The binder, an antibody Fv, covers the C-terminal helix and tail of a CheW-like domain-containing protein from Halioglobus sp., along with neighboring strands and charged loops. All structures and binding effects described here are computed predictions, not measurements.

Target: MTDETKLWCALIPCSRTETWAVPQNCLAEIVTLHTDALQPPAQIIWRERTVPVLDLGGEEGPEWQQPHRDAGLVAVFLGLRGDDCEYWAVAIRGDGLKVAPLVPAEVEDAPGQARDYATAAFTFHGQLCQVPDLDSFQKKIAVSSMVA

Starting binder: VH: DVQLQESGPSLVKPSQTLSLTCSVTGDSVTSGFWSWIRKFPGNRLEYMGYVDDDGDTSYNPSLKSRISITRDTSKNQYYLDLNSVTTEDTATYYCANFSRAYWGQGTLVTVSA VL: DIVLTQSPATLSVTPGNSVSLSCRASQSVRGYLHWYQQKSHESPRLLIKFANELLSGIPSRFSGSGSGTDFTLSINSVETEDFGMYFCQQTLELPFTFGGGTKLEIK

Binder residues are marked HC (heavy chain) or LC (light chain), and unmarked residues belong to the target. Numbering is sequential along each chain.

At the outset, HC Phe33, HC Tyr50 and LC Phe96 surround Val143 on the helix, while HC aspartates pair with Arg81 and Lys139. The third HC loop hydrogen-bonds to the tail, Met146 to Ala148. Each candidate is built on the incumbent, the best design so far.

## Candidate 1

LC Tyr32→Val replaces a ring that touches Ala42 and Ser144 and bonds to the Val53 backbone, while LC His34→Ser shrinks a neighbor of Val147. The pair is predicted to be tolerated, and the starting design remains the incumbent. Valine still meets Ser144, serine meets Val147, and LC Phe50 takes up Ala42, perhaps offsetting the lost hydrogen bonds.

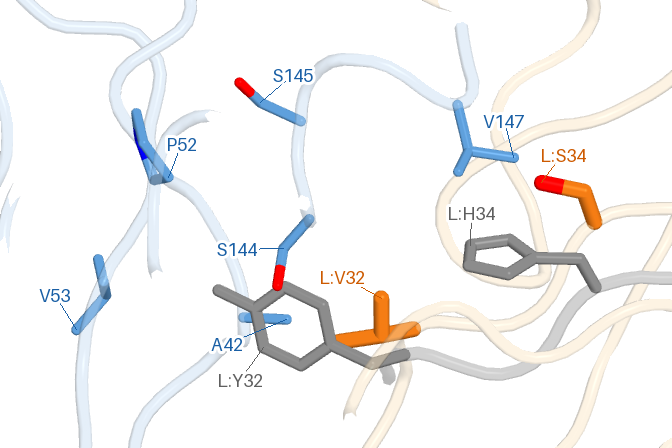
LC Tyr32→Val and LC His34→Ser, old side chains gray and new ones orange, with target residues including Ala42, Ser144 and Val147 in blue. In every panel, a dashed line is a polar contact in that particular model; the text counts only contacts that most of the models share.

## Candidate 2

HC Tyr50→Lys takes a ring away from Val143, and LC Tyr32→Asn takes one from Ala42 and Ser144. Predicted affinity falls sharply, and no reliable pose emerges. Nonpolar Val143 and Ala42 probably make poor partners for these polar groups, though either swap could dominate.

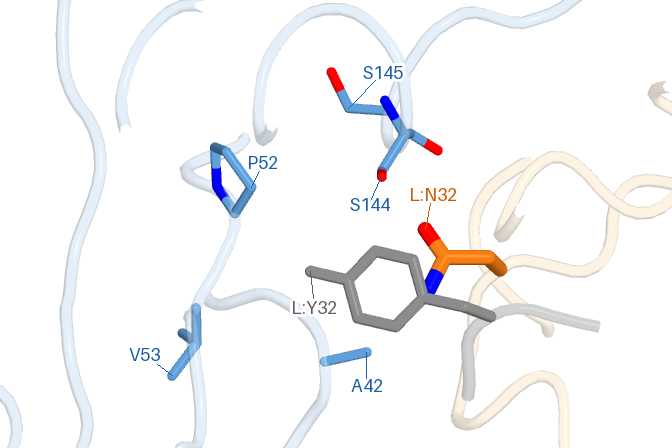
LC Tyr32→Asn beside Ala42, Val53 and Ser144.

## Candidate 3

HC Asp54→Glu lengthens an acid paired with Arg81, and HC Ser99→Lys alters a residue lying against Met146. Predicted affinity rises, and both swaps are carried forward. Glutamate reaches Lys139 as well as Arg81, while lysine keeps the packing and backbone bond with Met146. The extra salt bridge may help, as may positive charge near Asp83 and Asp84.

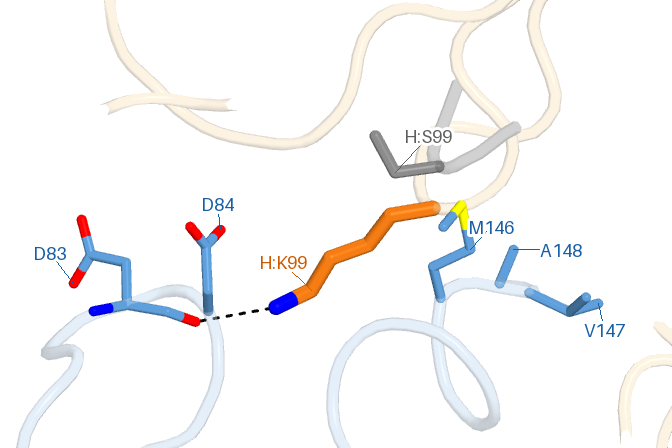
HC Ser99→Lys with Asp83, Asp84 and Met146.

## Candidate 4

HC Phe33→Met changes the ring covering Ala142, Val143 and Met146, and HC Glu54→Leu removes a partner of Arg81 and Lys139. The result is a predicted loss, with an uncertain pose. Leucine cannot form salt bridges, and flexible methionine may cover the helix less well.

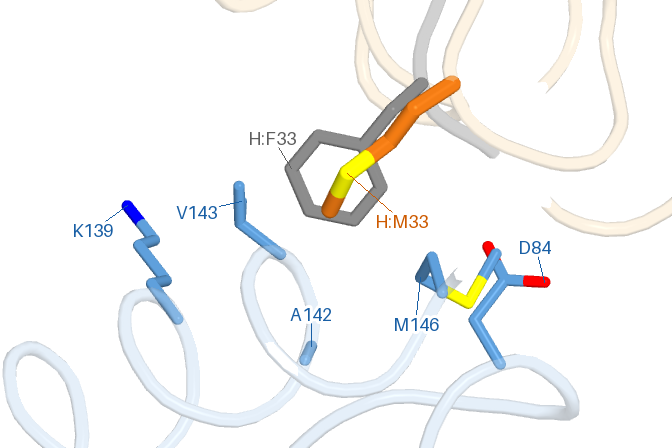
HC Phe33→Met near Ala142, Val143 and Met146.

## Candidate 5

LC Arg30→Lys alters a residue touching Asp55 and the Pro41 and Val53 backbones; LC Tyr32→Ser removes the ring on Ala42 and Ser144. Predicted affinity is lower. Neither new residue keeps a lasting contact, plausibly because serine is too short and lysine lacks arginine's spread of hydrogen-bond donors.

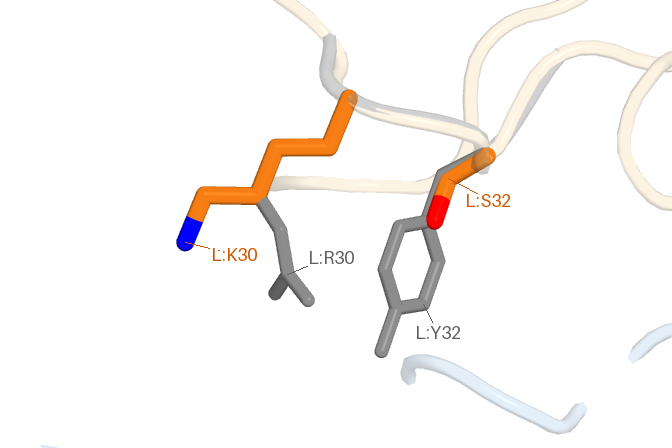
LC Arg30→Lys and LC Tyr32→Ser, with the old binder superimposed on the new pose.

## Candidate 6

HC Asp52→Thr, a lone swap, replaces an acid salt-bridged to Lys139. It is predicted to be severely damaging. The pose is too uncertain to read, but the likely cause is the missing charge, for which neighboring acids apparently cannot compensate.

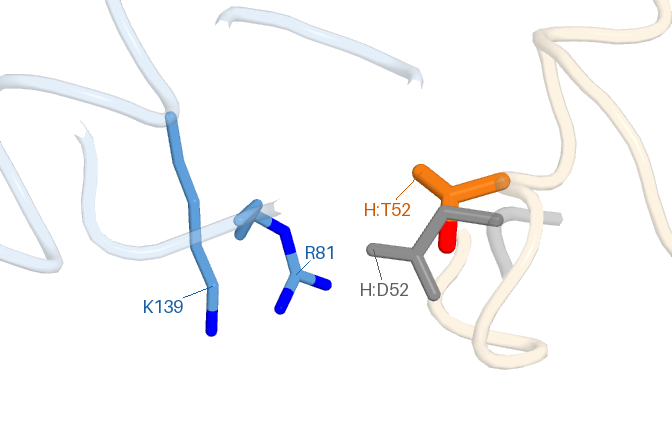
HC Asp52→Thr with Arg81 and Lys139.

## Candidate 7

HC Glu54→Trp replaces the acid bridging Arg81 and Lys139, and LC His34→Phe changes a contact with Val147. A large predicted loss follows, without a dependable pose. Tryptophan may crowd a site suited to negative charge, although the phenylalanine could also contribute.

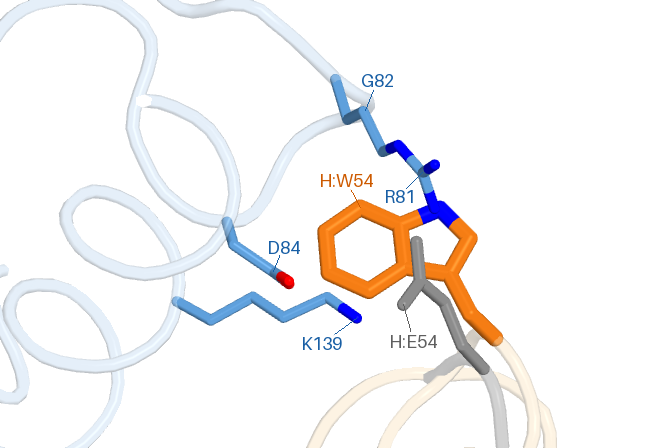
HC Glu54→Trp near Arg81, Asp84 and Lys139.

## Candidate 8

HC Phe98→Asn replaces a residue that rests on Met146 and Val147 and bonds to the Ala148 backbone; HC Arg100→Lys changes one without a steady contact. Together they are predicted to be harmful. Asparagine retains only Met146, the new lysine finds no partner, and HC Lys99 loses its backbone bond, suggesting a looser hold on the tail.

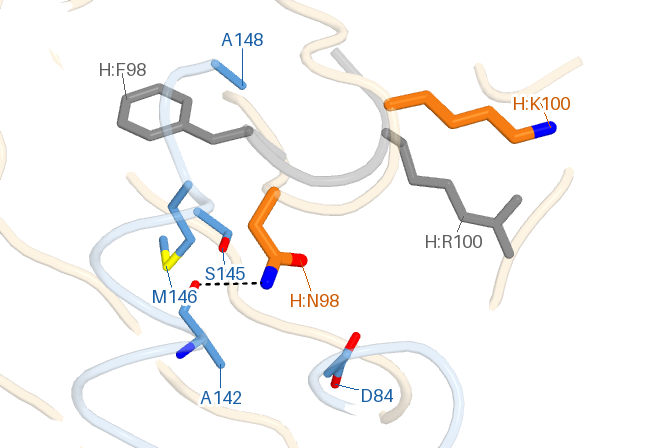
HC Phe98→Asn and HC Arg100→Lys near Asp84, Met146 and Ala148, with the old binder overlaid on the new pose.

## Candidate 9

LC Tyr32→Phe deletes the hydroxyl from a residue hydrogen-bonded to the Ala42 and Val53 backbones. Predicted affinity is essentially unchanged, so the incumbent stays. The ring still lies against Ala42 and Ser144, which suggests that packing matters more here than those bonds.

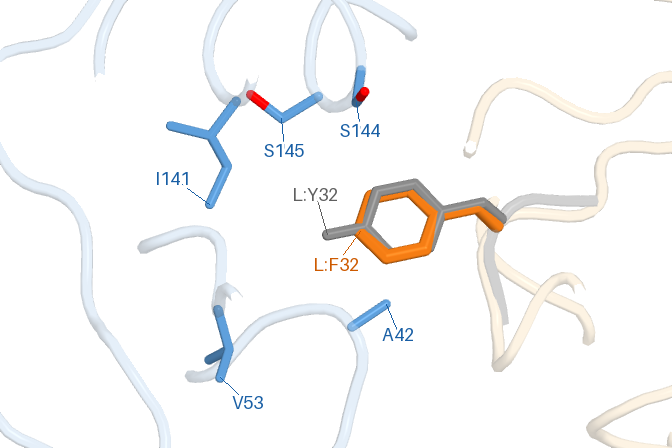
LC Tyr32→Phe beside Ala42, Val53 and Ser144.

## Candidate 10

LC Arg30→Gly removes the side chain reaching Pro41, Val53 and Asp55, while LC Tyr32→Pro replaces the ring on Ala42 and Ser144. Predicted affinity falls steeply, and the binder cannot be placed with confidence. Flexible glycine and backbone-restricting proline may together distort the loop.

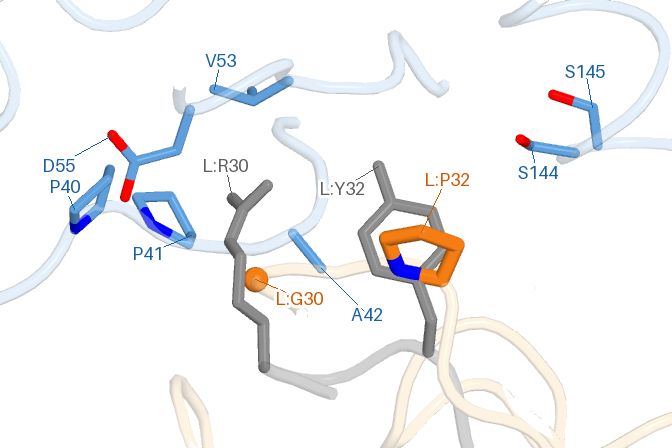
LC Arg30→Gly and LC Tyr32→Pro with Pro41, Ala42, Asp55 and Ser144.

## Candidate 11

LC Leu92→Glu alters a residue whose backbone bonds to Ser144, and LC Phe96→Pro replaces a ring touching Val143 and Met146. This combination is predicted to be damaging, and its contacts are unclear. Lost aromatic cover, a new charge or a reshaped loop could each be responsible.

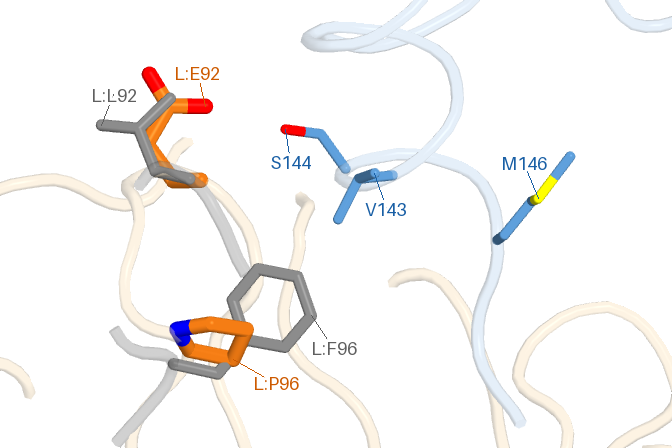
LC Leu92→Glu and LC Phe96→Pro near Val143, Ser144 and Met146.

## Candidate 12

HC Phe98→Gly strips the side chain lying on Met146 and Val147, and LC Arg30→Gly strips the one against Asp55. The pair is predicted to be harmless, leaving the incumbent in place. LC Gly30 loses contact, but HC Gly98 bonds to the Val147 and Ala148 backbones, and HC Ser35, HC Tyr47 and HC Trp103 now meet Ala148. The tail seems to settle into the vacated space, perhaps compensating for the losses.

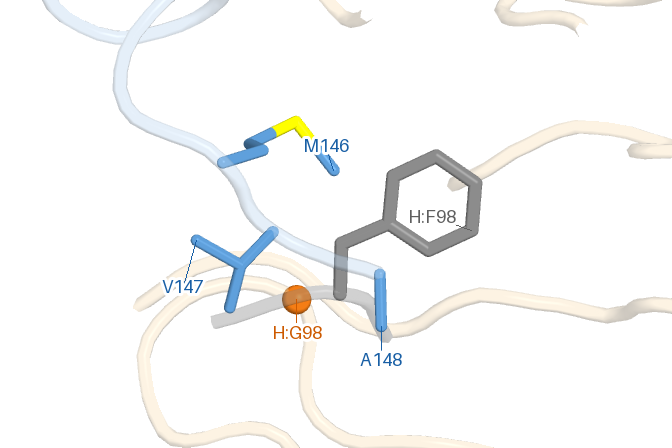
HC Phe98→Gly with Met146, Val147 and Ala148.

## Candidate 13

HC Glu54→Asp shortens the partner of Arg81 and Lys139, while HC Lys99→Arg changes the base on Met146. Predicted affinity holds about level, and neither swap is kept. Aspartate makes both salt bridges; arginine preserves the Met146 backbone bond and touches Ala148. With the original acid restored, this hints that positive charge at HC 99 explains more of candidate 3's predicted gain than acid length does.

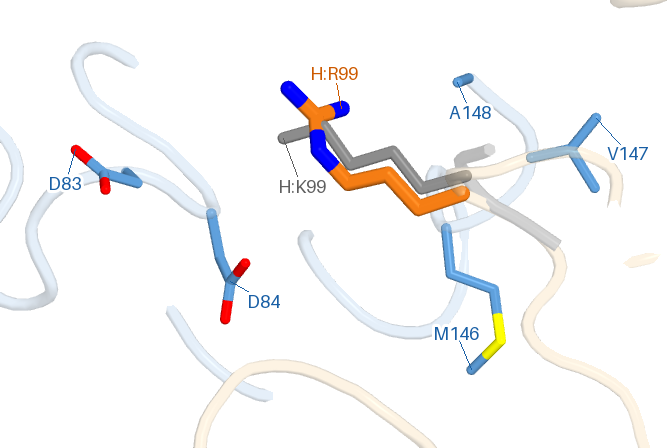
HC Lys99→Arg near Asp84, Met146 and Ala148.

## Candidate 14

HC Tyr50→Arg replaces a ring on Val143, and LC Ser28→Ala changes a residue that only grazes Glu59. Predicted affinity is much lower, with no trustworthy pose. As in candidate 2, a positive charge beside Val143 and near Lys139 is the likely culprit, though neither candidate isolates it.

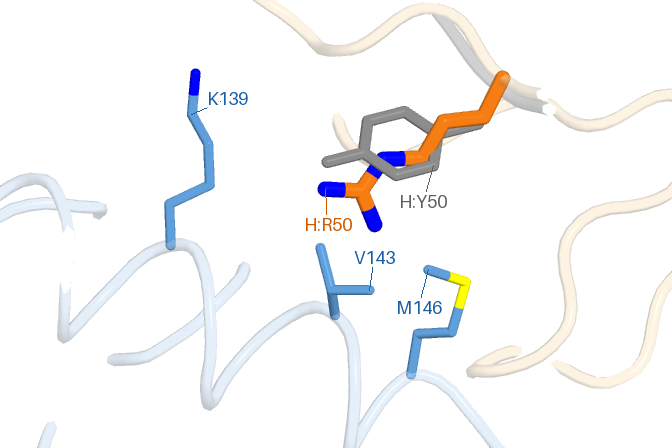
HC Tyr50→Arg with Lys139, Val143 and Met146, the variant superimposed on the earlier design's pose.

## Candidate 15

HC Phe98→Leu changes the ring on Met146 and Val147, and LC Tyr32→Phe again alters the residue bonded to Ala42 and Val53. The predicted gain is large, making this the incumbent. Leucine keeps Met146 and the Ala148 backbone bond, while phenylalanine adds Ile141. Elsewhere, HC Lys99 bonds to the Ser145 backbone, LC Phe50 reaches Thr50, and LC Asn52 bonds to Gln43. Since the LC swap alone is neutral, leucine probably drives the change, alone or jointly, perhaps by letting the tail seat better.

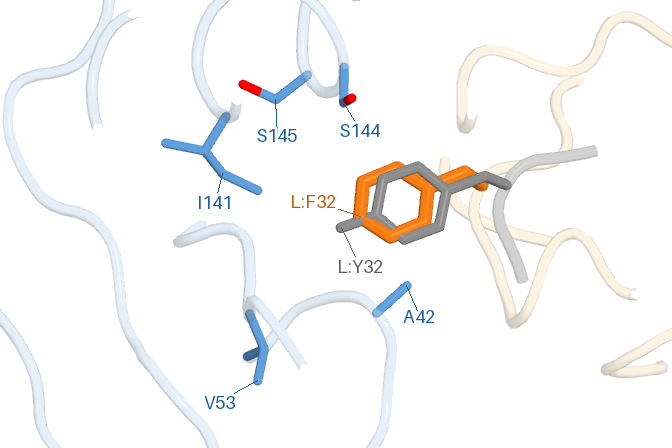
LC Tyr32→Phe with Ala42, Ile141 and Ser144.

## Candidate 16

HC Phe33→Trp enlarges the ring on Asp84, Ala142, Val143 and Met146. LC Phe50→Leu replaces another spanning Ala42, Gln43, Thr50, Ser145 and Val147. The pair is predicted to be very harmful. Tryptophan trades Asp84 and Ala142 for Lys139, leucine retains only Gln43, and HC Lys99 loses two bonds to the target backbone. Both sites may fit phenylalanine closely, but their effects cannot be separated.

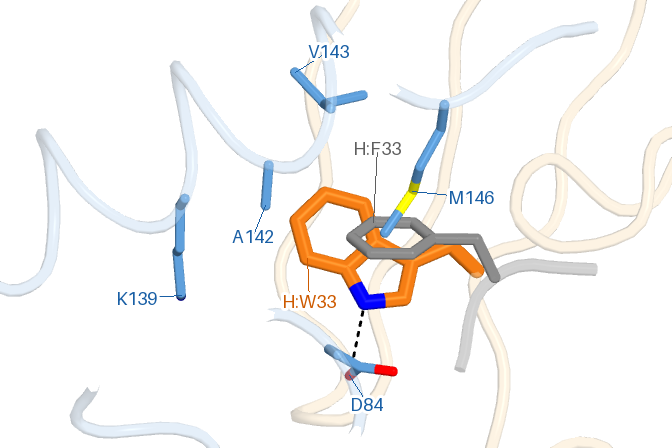
HC Phe33→Trp near Lys139, Val143 and Met146.

## Candidate 17

HC Ala101→Gly removes a methyl group from a residue that just brushes Ala148. The swap is predicted to be advantageous and is kept. Glycine's contact is equally marginal, though HC Lys99 now meets Asp84. Direct contacts do not explain the result; added loop freedom might.

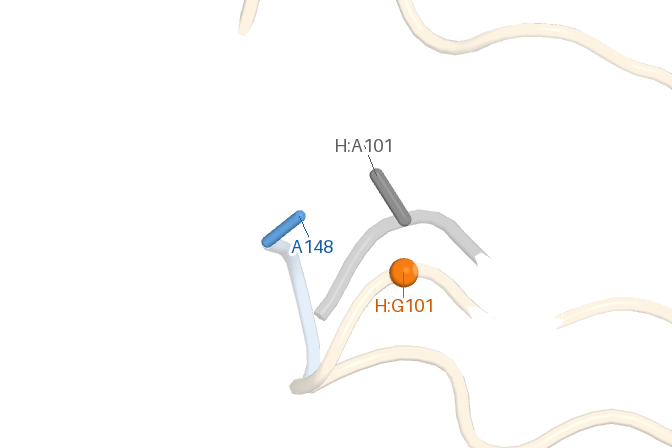
HC Ala101→Gly beside Ala148.

## What the predictions favor

Candidate 17 is the best overall, with far higher predicted affinity than the start and a confidently modelled interface. It carries HC Asp54→Glu, HC Phe98→Leu, HC Ser99→Lys, HC Ala101→Gly and LC Tyr32→Phe.

Final binder: VH: DVQLQESGPSLVKPSQTLSLTCSVTGDSVTSGFWSWIRKFPGNRLEYMGYVDDEGDTSYNPSLKSRISITRDTSKNQYYLDLNSVTTEDTATYYCANLKRGYWGQGTLVTVSA VL: DIVLTQSPATLSVTPGNSVSLSCRASQSVRGFLHWYQQKSHESPRLLIKFANELLSGIPSRFSGSGSGTDFTLSINSVETEDFGMYFCQQTLELPFTFGGGTKLEIK

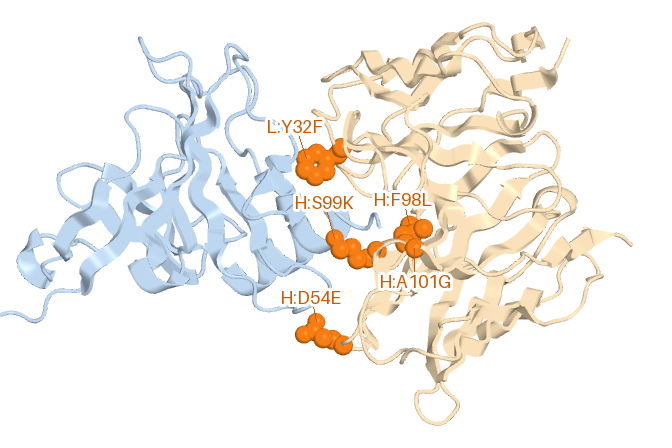
The final complex, target pale blue and binder pale orange, with side chains that differ from the start as orange spheres.

The predictions favor an aromatic core, with HC Phe33, HC Tyr50 and LC Phe96 around Val143 and Met146, and LC Phe32 and LC Phe50 linking the helix to Ala42. Beside it, Arg81 and Lys139 call for acids, most clearly HC Asp52, with either acid serving at HC 54. Along the tail, they favor preserved backbone bonds, leucine at HC 98, a base at HC 99 and glycine at HC 101.

The clearest thing to avoid is neutralizing HC Asp52. Paired swaps also argue, less directly, against positive charge at HC 50, hydrophobic residues at HC 54, small polar residues at LC 32, replacing HC Phe33 or LC Phe50, and proline at LC 32 or LC 96.